Designing a minibinder against acetyl-coenzyme A synthetase

The binder covers a mostly helical patch of acetyl-coenzyme A synthetase, where exposed nonpolar side chains lie among charged ones and loops line the edges. Every structure here is computed, and every statement about binding is drawn from those predictions rather than from an experiment.

Target sequence: MDDVINVSGHRMGTAEVESALVLHEHVAEAAVVGYPHDIKGQGIYAYVTLNTGVEATDELRKILVQLVRKEIGPIASPDVIQWAPGLPKTRSGKIMRRILRKIAANETEGLGDTSTLADPSVVDDLIANRANQ

Starting binder sequence: SPSREEVAEYIHRKYGLRVEWEEEDDILTDRIVFKEVIRGVLYKGVLLVRYDPLTRTYEIRLFELPLRRLNQ

In silico complex, binder last:
Amino acid sequence: MDDVINVSGHRMGTAEVESALVLHEHVAEAAVVGYPHDIKGQGIYAYVTLNTGVEATDELRKILVQLVRKEIGPIASPDVIQWAPGLPKTRSGKIMRRILRKIAANETEGLGDTSTLADPSVVDDLIANRANQ
Amino acid sequence: SPSREEVAEYIHRKYGLRVEWEEEDDILTDRIVFKEVIRGVLYKGVLLVRYDPLTRTYEIRLFELPLRRLNQ
Repeated sequence: MDDVINVSGHRMGTAEVESALVLHEHVAEAAVVGYPHDIKGQGIYAYVTLNTGVEATDELRKILVQLVRKEIGPIASPDVIQWAPGLPKTRSGKIMRRILRKIAANETEGLGDTSTLADPSVVDDLIANRANQ
Repeated sequence: SPSREEVAEYIHRKYGLRVEWEEEDDILTDRIVFKEVIRGVLYKGVLLVRYDPLTRTYEIRLFELPLRRLNQ
């Protein structure tokens, strides 16, 4: 299901933000979740996988933020973009957003059962590279 | 209000794209990435479609970004 997050009193569908991020020619996939934000109530946390050979730079991060702002509006601006070489997926290929939400919220001790993942090492990498620490 | 097949037919007729519904939590969704050339400019497009079969409501969002002008 498409997540709905409440950003500064506005309801926001994560699927639209994901679609705007994927619009960039260097983005292979994106997964967007809400996370607790000290000011907004919920912030927008984006995991972005780049195409092979593309360098993950702060300049590209800024470009992606501006692209989302342009395509949807300033309220949809990702607060955090974490580069993710891989995303946690079930064996059927579905992205496990529950795990992504817990990582974004720094609730990594309670991740629980990762046995349904196609590649559990992806989770360790995401935790190690969490951008909102 | 249209069925999922009618929405898919509309999308096929209008955009030439074939929807492959994926169900998650009772909502049907597809995200179709495509490229097209319009008047010599290459675009990347993303079509997001969602359908709620319980309420028979749907949302279609089209995103397009010019990438480069092809061939002067």

The binder has 72 residues, with a helix followed by four strands, and at the outset it cannot be placed on the target with confidence. Each design makes one or more replacements in the running best and is compared with it.

Q: What does Leu65Lys, in the binder's fourth strand, do to the starting design?

A: It is predicted to improve binding. The binder now takes up a defined position, with Lys65 resting against target Leu23. Lysine's hydrocarbon stem can cover a nonpolar neighbor while its charged tip stays in water, which may suit a leucine on an otherwise acidic surface. Lys65 is carried forward.

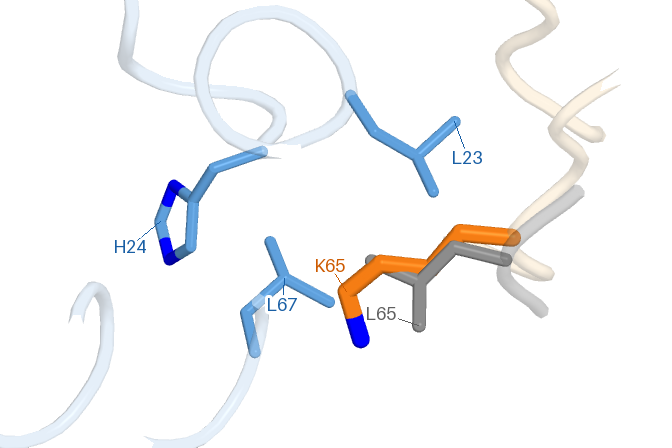
Leu65Lys is shown near target Leu23, His24 and Leu67, with the old side chain gray, the new one orange and target residues blue, as in all the close-ups. Here and below, any dashes link polar atoms that lie close in one sampled model; some don't hold up in repeat predictions, and the text doesn't count them.

Q: How does Phe63Tyr, on the same strand, fare?

A: Affinity is expected to fall sharply. Binder Phe63 lies against target Ser19, Leu23 and Glu71, whereas the tyrosine version has no reliable placement. The only addition is a hydroxyl, so the ring may occupy a spot with no room or hydrogen-bond partner for one.

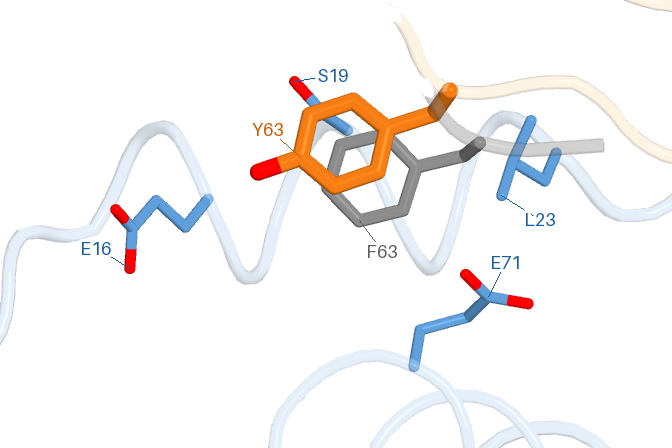
Phe63Tyr is shown with target Glu16, Ser19, Leu23 and Glu71.

Q: What happens when Leu48Tyr in the third strand is paired with Leu67Tyr in the fourth?

A: The pair is predicted to impair binding severely. Binder Leu48 normally covers target Ala15 and Glu16, and binder Leu67 leans on target Glu25. With the tyrosines, the modelled complex becomes uncertain. Bulky rings may fit poorly, though either replacement could be responsible.

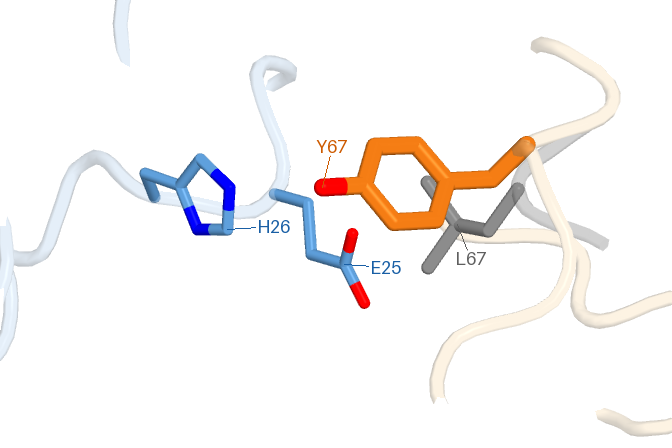
Leu67Tyr, laid onto the earlier design's pose, is shown with target Glu25 and His26.

Q: What about Leu67Phe by itself?

A: This is predicted to be very harmful. The leucine's contact with target Glu25 gives way to a binder whose position is unclear. Phenylalanine is also nonpolar, which suggests that the site depends on size or shape as well as hydrophobicity.

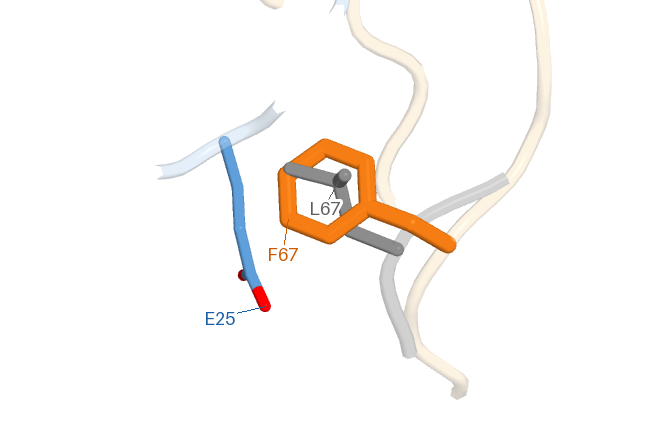
Leu67Phe is shown beside target Glu25.

Q: What follows from Glu23Ala, in the binder's first strand?

A: It is expected to reduce affinity. Binder Glu23 only grazes target Lys94, yet the alanine version cannot be placed reliably. Losing a negative charge near that lysine may matter, but so faint a contact does not fully explain the result.

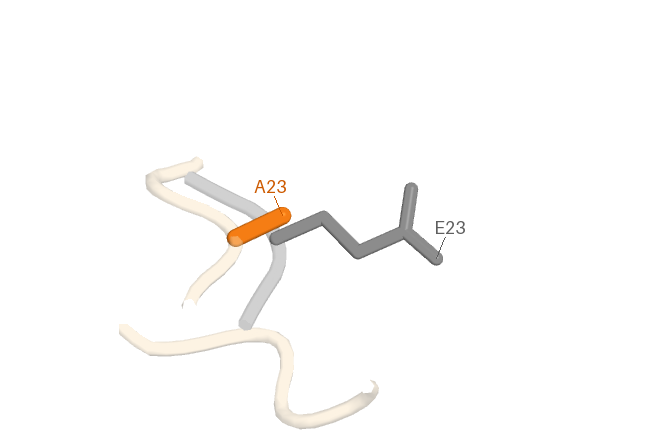
Glu23Ala is shown with no target residue close enough to draw.

Q: How does Leu67Lys affect the binder?

A: It is predicted to impair binding greatly. A lysine could in principle pair with target Glu25, which the leucine lies against, but no dependable arrangement emerges. Taken with the aromatic replacements, this suggests that leucine's compact, branched shape suits the spot, and that an opposite charge is no substitute.

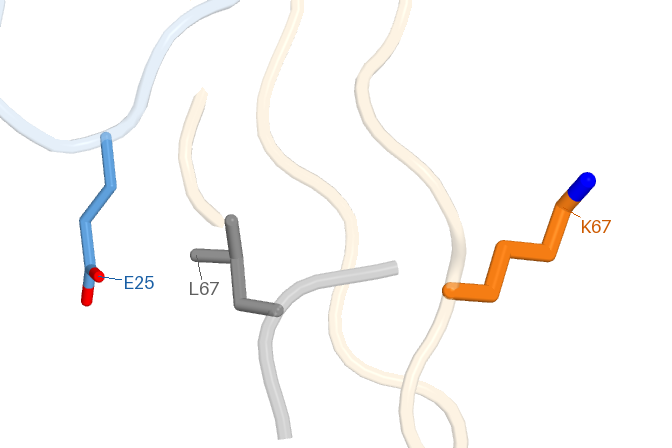
Leu67Lys, laid onto the earlier design's pose, is shown beside target Glu25.

Q: What is the combined effect of Glu24Pro, Val46Ile and Arg68Leu?

A: A large loss of affinity is expected. In the running best, Glu24 on the first strand brushes target Arg97, Val46 on the third nestles against target Ser19, Val22 and Leu23, and Arg68 on the fourth forms a salt bridge with target Glu25. The variant has no settled position. Proline can disrupt a strand, isoleucine adds bulk and leucine cannot make the salt bridge, but their effects cannot be separated here.

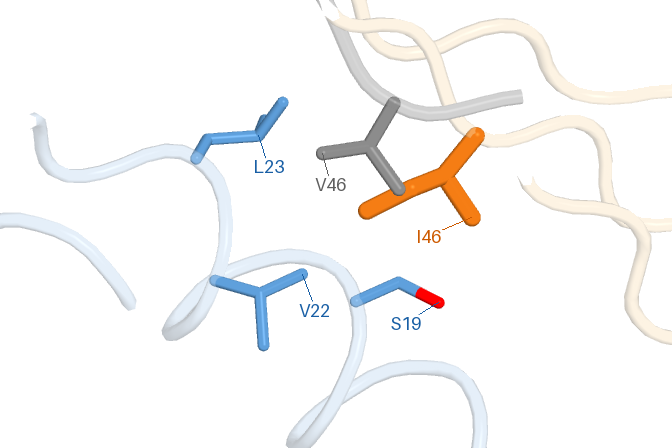
Val46Ile is shown with target Ser19, Val22 and Leu23.

Q: What does the charge reversal Glu64Lys do in the fourth strand?

A: It is expected to enhance affinity. Binder Glu64 lightly touches target Leu23 and Glu71, while Lys64 keeps only the light touch on Leu23. Elsewhere, binder Arg31 comes to rest against target Glu18. Since the lysine makes so little contact, the benefit may come from a more favorable charge near an acidic surface. Lys64 joins Lys65 in the running best.

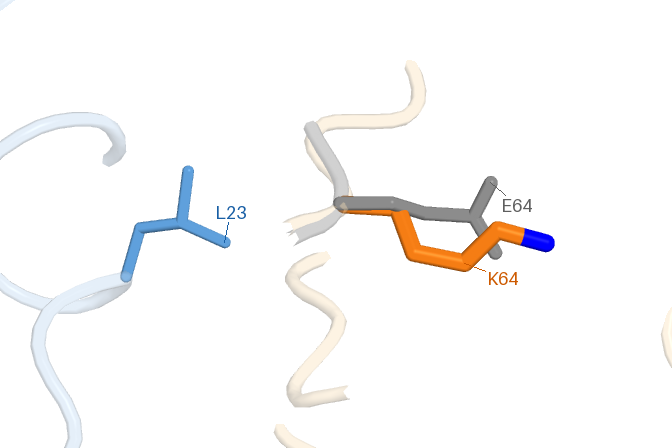
Glu64Lys is shown near target Leu23.

Q: How do the loop replacements Val19Ile and Asp25Gly perform together?

A: They are predicted to be harmful. Neither binder position has a lasting contact with the target before or after, but binder Arg31 loses its contact with target Glu18. Any effect is probably indirect, and it cannot be assigned to either replacement.

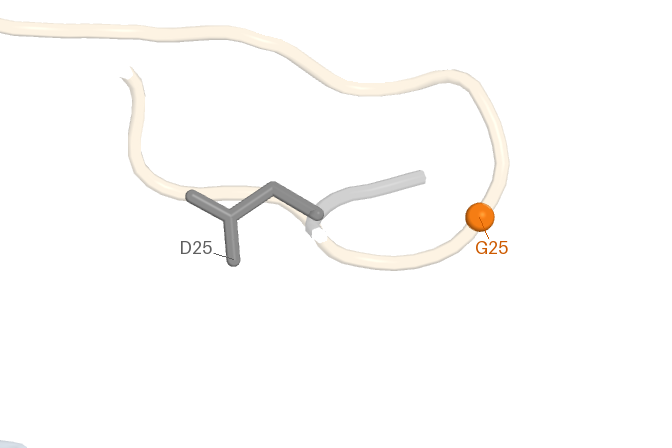
Asp25Gly is shown with the old binder laid onto the new pose and no target residue close enough to draw.

Q: What happens when Phe63Tyr is combined with Leu67Ser?

A: Binding is predicted to be badly impaired. Binder Phe63 now sits against target Glu16, Ser19 and Leu23, and binder Leu67 against Glu25, but the variant's placement is uncertain. The tyrosine is already unfavorable alone, so this design says little about serine.

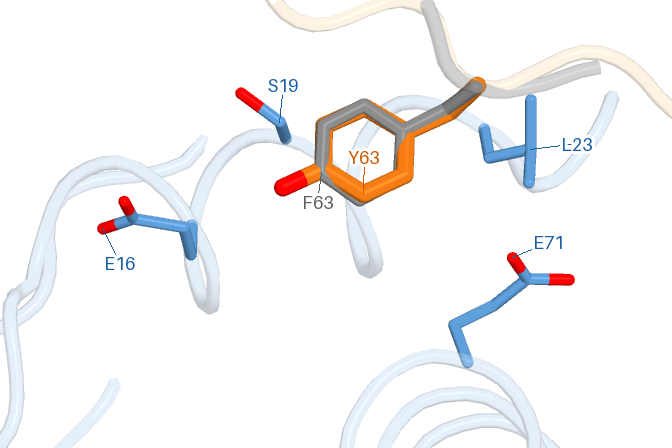
Phe63Tyr, laid onto the earlier design's pose, is shown with target Glu16, Ser19, Leu23 and Glu71.

Q: What comes of Leu48Gln together with Lys65Leu?

A: The combination is expected to reduce affinity greatly. Binder Leu48 covers target Ala15 and Glu16, and Lys65 lies along target Leu23 and Leu67. Once they are replaced, the binder has no clear position. Restoring the starting leucine at 65 might be enough to explain this, although a polar glutamine may also make a poor cover for Ala15.

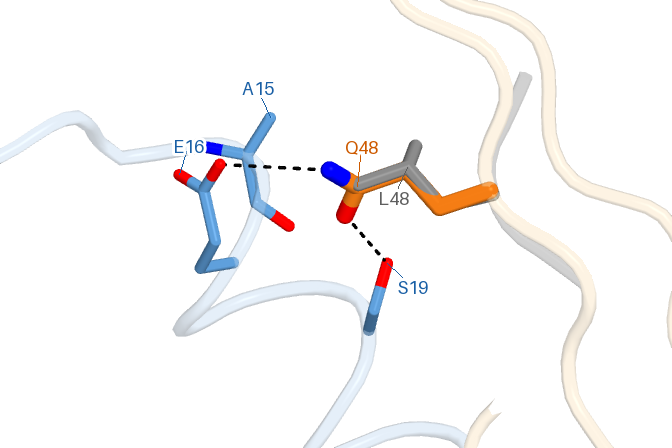
Leu48Gln is shown with target Ala15, Glu16 and Ser19.

Q: What does Thr29Ile do in the second strand?

A: It is predicted to impair binding. The threonine skims target Met1 and Asp2, whereas the isoleucine skims Ala15 instead. One marginal contact is traded for another, which offers no clear reason for the loss.

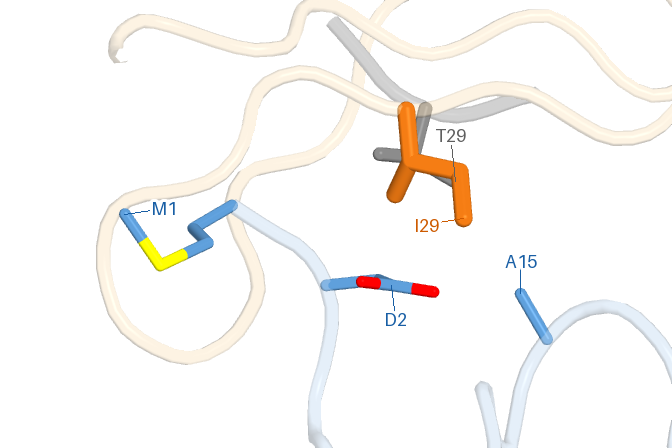
Thr29Ile is shown with target Met1, Asp2 and Ala15.

Q: How does Val33Lys, further along that strand, fare?

A: It is predicted to be strongly harmful. Binder Val33 makes only light contact with target Val22, but with lysine the complex is no longer well defined. A long, charged side chain may be hard to accommodate beside that nonpolar residue, and valine is also better suited to a strand.

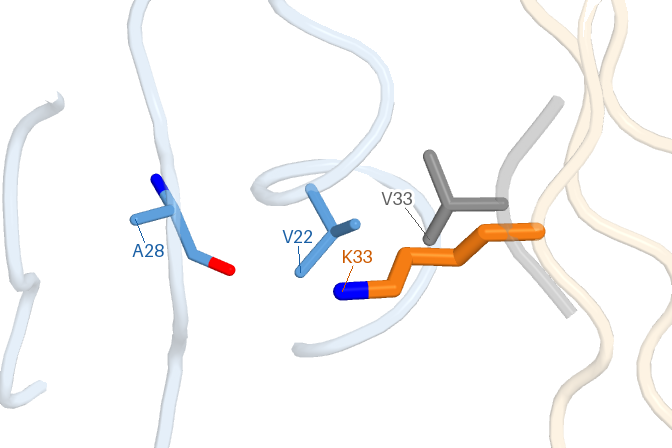
Val33Lys is shown with target Val22 and Ala28.

Q: What results from Asp25Gly, Leu28Tyr and Val41Ile together?

A: The set is predicted to improve binding. In the binder's loop, Gly25 just reaches target Met1, where the aspartate has no steady partner. Positions 28 and 41, on the second and third strands, make no sustained target contact in either form, and binder Arg31 loses its contact with target Glu18. These contacts do not explain the gain. Asp25Gly also appears in an unfavorable pair above, so it earns no individual credit. All three are carried forward.

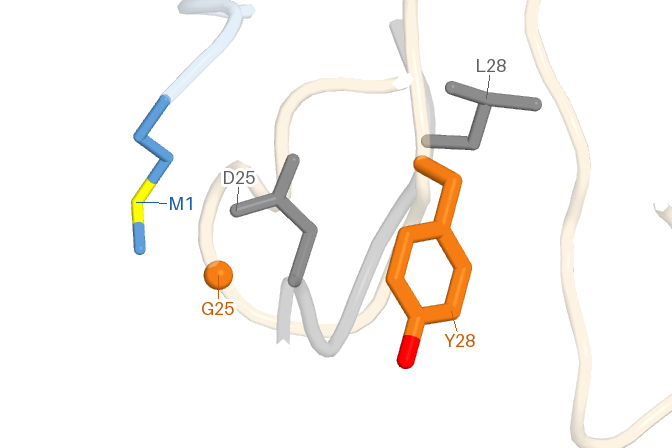
Asp25Gly and Leu28Tyr are shown near target Met1, with the old binder laid onto the new pose.

Q: What is the effect of Arg61His, in the fourth strand?

A: Affinity is expected to drop steeply. Both side chains make only glancing contact with target Glu16, but histidine is shorter and mostly uncharged, so it probably offers that acid less attraction. Elsewhere, binder Ile27 settles against target Met1, while binder Glu24 comes close to target Asp2, a potentially repulsive pairing.

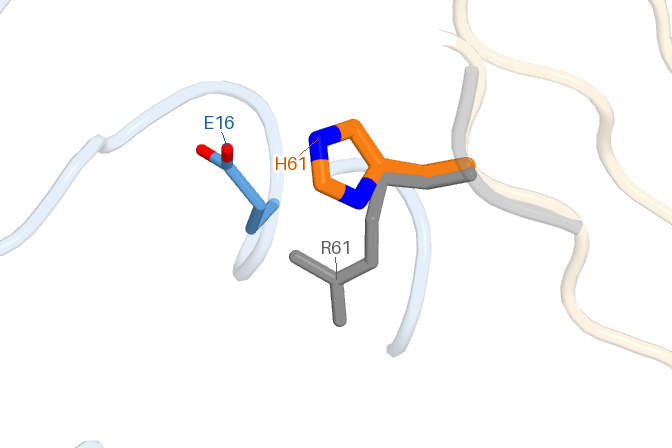
Arg61His is shown beside target Glu16.

Q: What does Asp30Gly do in the second strand?

A: It is predicted to impair binding substantially. Neither residue has a persistent target contact, and binder Lys44 even gains one with target Val22. The contacts leave the loss unexplained, though glycine's flexibility may make the strand less stable.

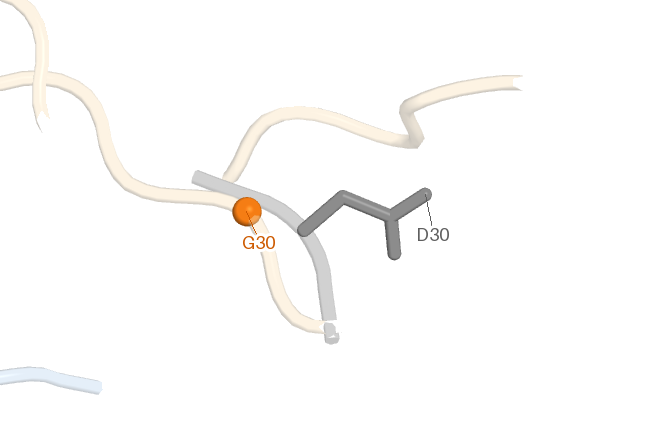
Asp30Gly is shown with no target residue close enough to draw.

Q: What happens when His12Phe, in the binder's helix, accompanies Thr29Ile?

A: The pair is expected to enhance affinity. Position 12 has no regular target contact either way. Thr29 has none in the running best, while Ile29 brushes target Asp3 and Ala15. Binder Glu24 gains a salt bridge with target Arg97, Arg50 switches a salt bridge from target Asp2 to Asp3, and Lys44 meets target Val22, although Val46 loses touch with target Leu23.

A subtly reseated binder with better charge pairing could account for the gain. Thr29Ile alone is unfavorable in an earlier background, so the difference may lie in Phe12, the intervening replacements or their combination. Both replacements are kept.

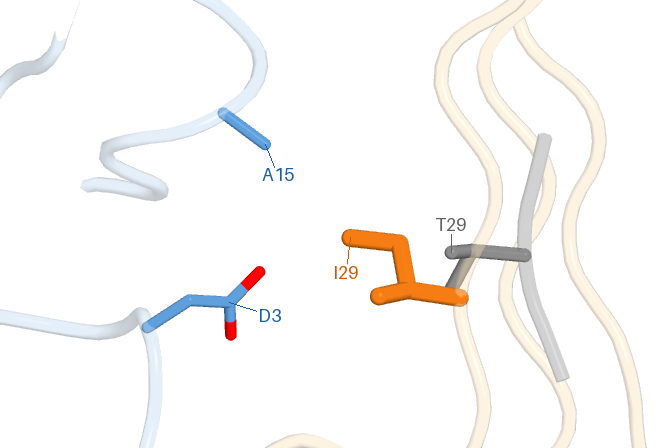
Thr29Ile is shown with target Asp3 and Ala15.

Q: How does Arg50Ile, in the third strand, turn out?

A: It is predicted to be harmful. Binder Arg50 forms salt bridges with target Asp3 and Glu16. Isoleucine instead lies against target Met12, and the binder shifts position. The new nonpolar contact apparently does not make up for the lost charge pairing.

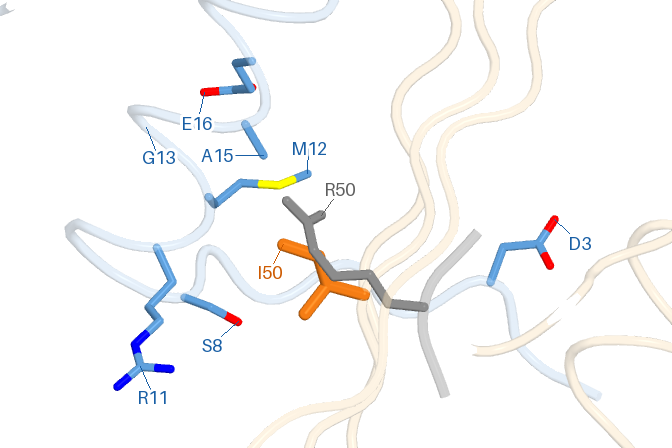
Arg50Ile is shown among target residues including Asp3, Met12 and Glu16.

Q: What do Arg4Lys in the helix and Asp30Gly and Ile32Ala in the second strand do together?

A: They are expected to reduce affinity. None of these binder positions holds a steady target contact before or after. Binder Glu22 gains a salt bridge with target Arg97, and binder Glu59 no longer sits close to the like-charged target Glu16. Both changes look favorable, so the contacts do not explain the outcome. A less stable strand is plausible, and would agree with the result for Asp30Gly alone.

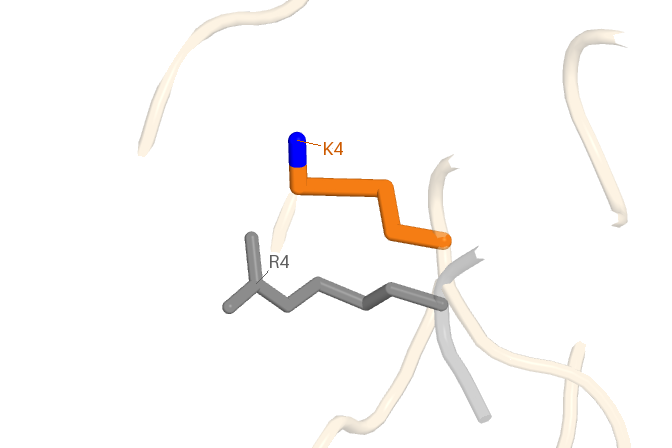
Arg4Lys is shown with no target residue close enough to draw.

The best design overall carries His12Phe, Asp25Gly, Leu28Tyr, Thr29Ile, Val41Ile, Glu64Lys and Leu65Lys. It is predicted to bind far better than the starting design, and its interface is modelled with confidence.

Best binder sequence: SPSREEVAEYIFRKYGLRVEWEEEGDIYIDRIVFKEVIRGILYKGVLLVRYDPLTRTYEIRLFKKPLRRLNQ

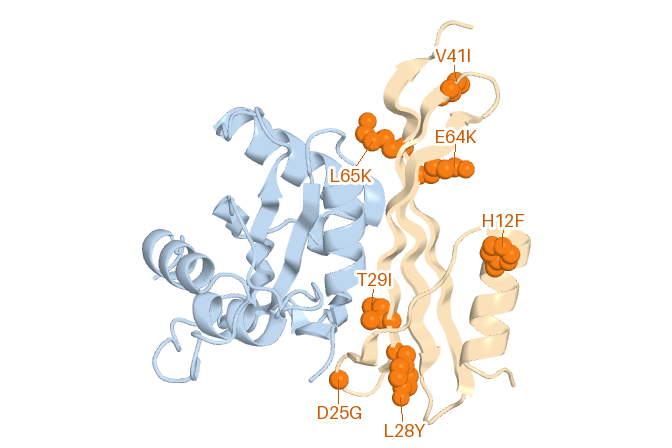
The whole final complex is shown with the target pale blue, the binder pale orange and the side chains that differ from the start as orange spheres.

For this target, the predictions favor a sheet that lays closely fitting nonpolar side chains over the helix bearing Ala15, Ser19, Val22 and Leu23. On the binder, these are Leu48 over Ala15 and Glu16, Val46 over Ser19 and Val22, Val33 against Val22, and Phe63 across Glu16, Ser19 and Leu23. Binder Leu67 extends the packing to target Glu25. Lysine suits the border: binder Lys65 rests on target Leu23, while Lys44 lies against target Val22 and Leu23 and hydrogen-bonds to the backbone of Val22, His24 and Val27.

Around this center, the predictions favor complementary charges. Binder Arg50 pairs with target Asp3 and Glu16, Arg61 with Glu16, Arg31 with Glu18 and Arg68 with Glu25, and lysine is preferred to glutamate at binder position 64. The target's basic edge is met by the acidic first strand, where Glu22 pairs with target Lys94, Glu23 makes a backbone hydrogen bond with that lysine, and Glu24 pairs with target Arg97. Some of these roles, including those of Arg31, Lys44, Val46, Leu48 and Arg68, rest on modelled contacts without a single replacement to test them.

The predictions argue against tyrosine at binder position 63, phenylalanine or lysine at 67, leucine at 65, lysine at 33, alanine at 23, isoleucine at 50 and histidine at 61. They also disfavor glycine at position 30, even though it makes no steady target contact, which suggests that the strands supporting the interface need as much care as the side chains that form it.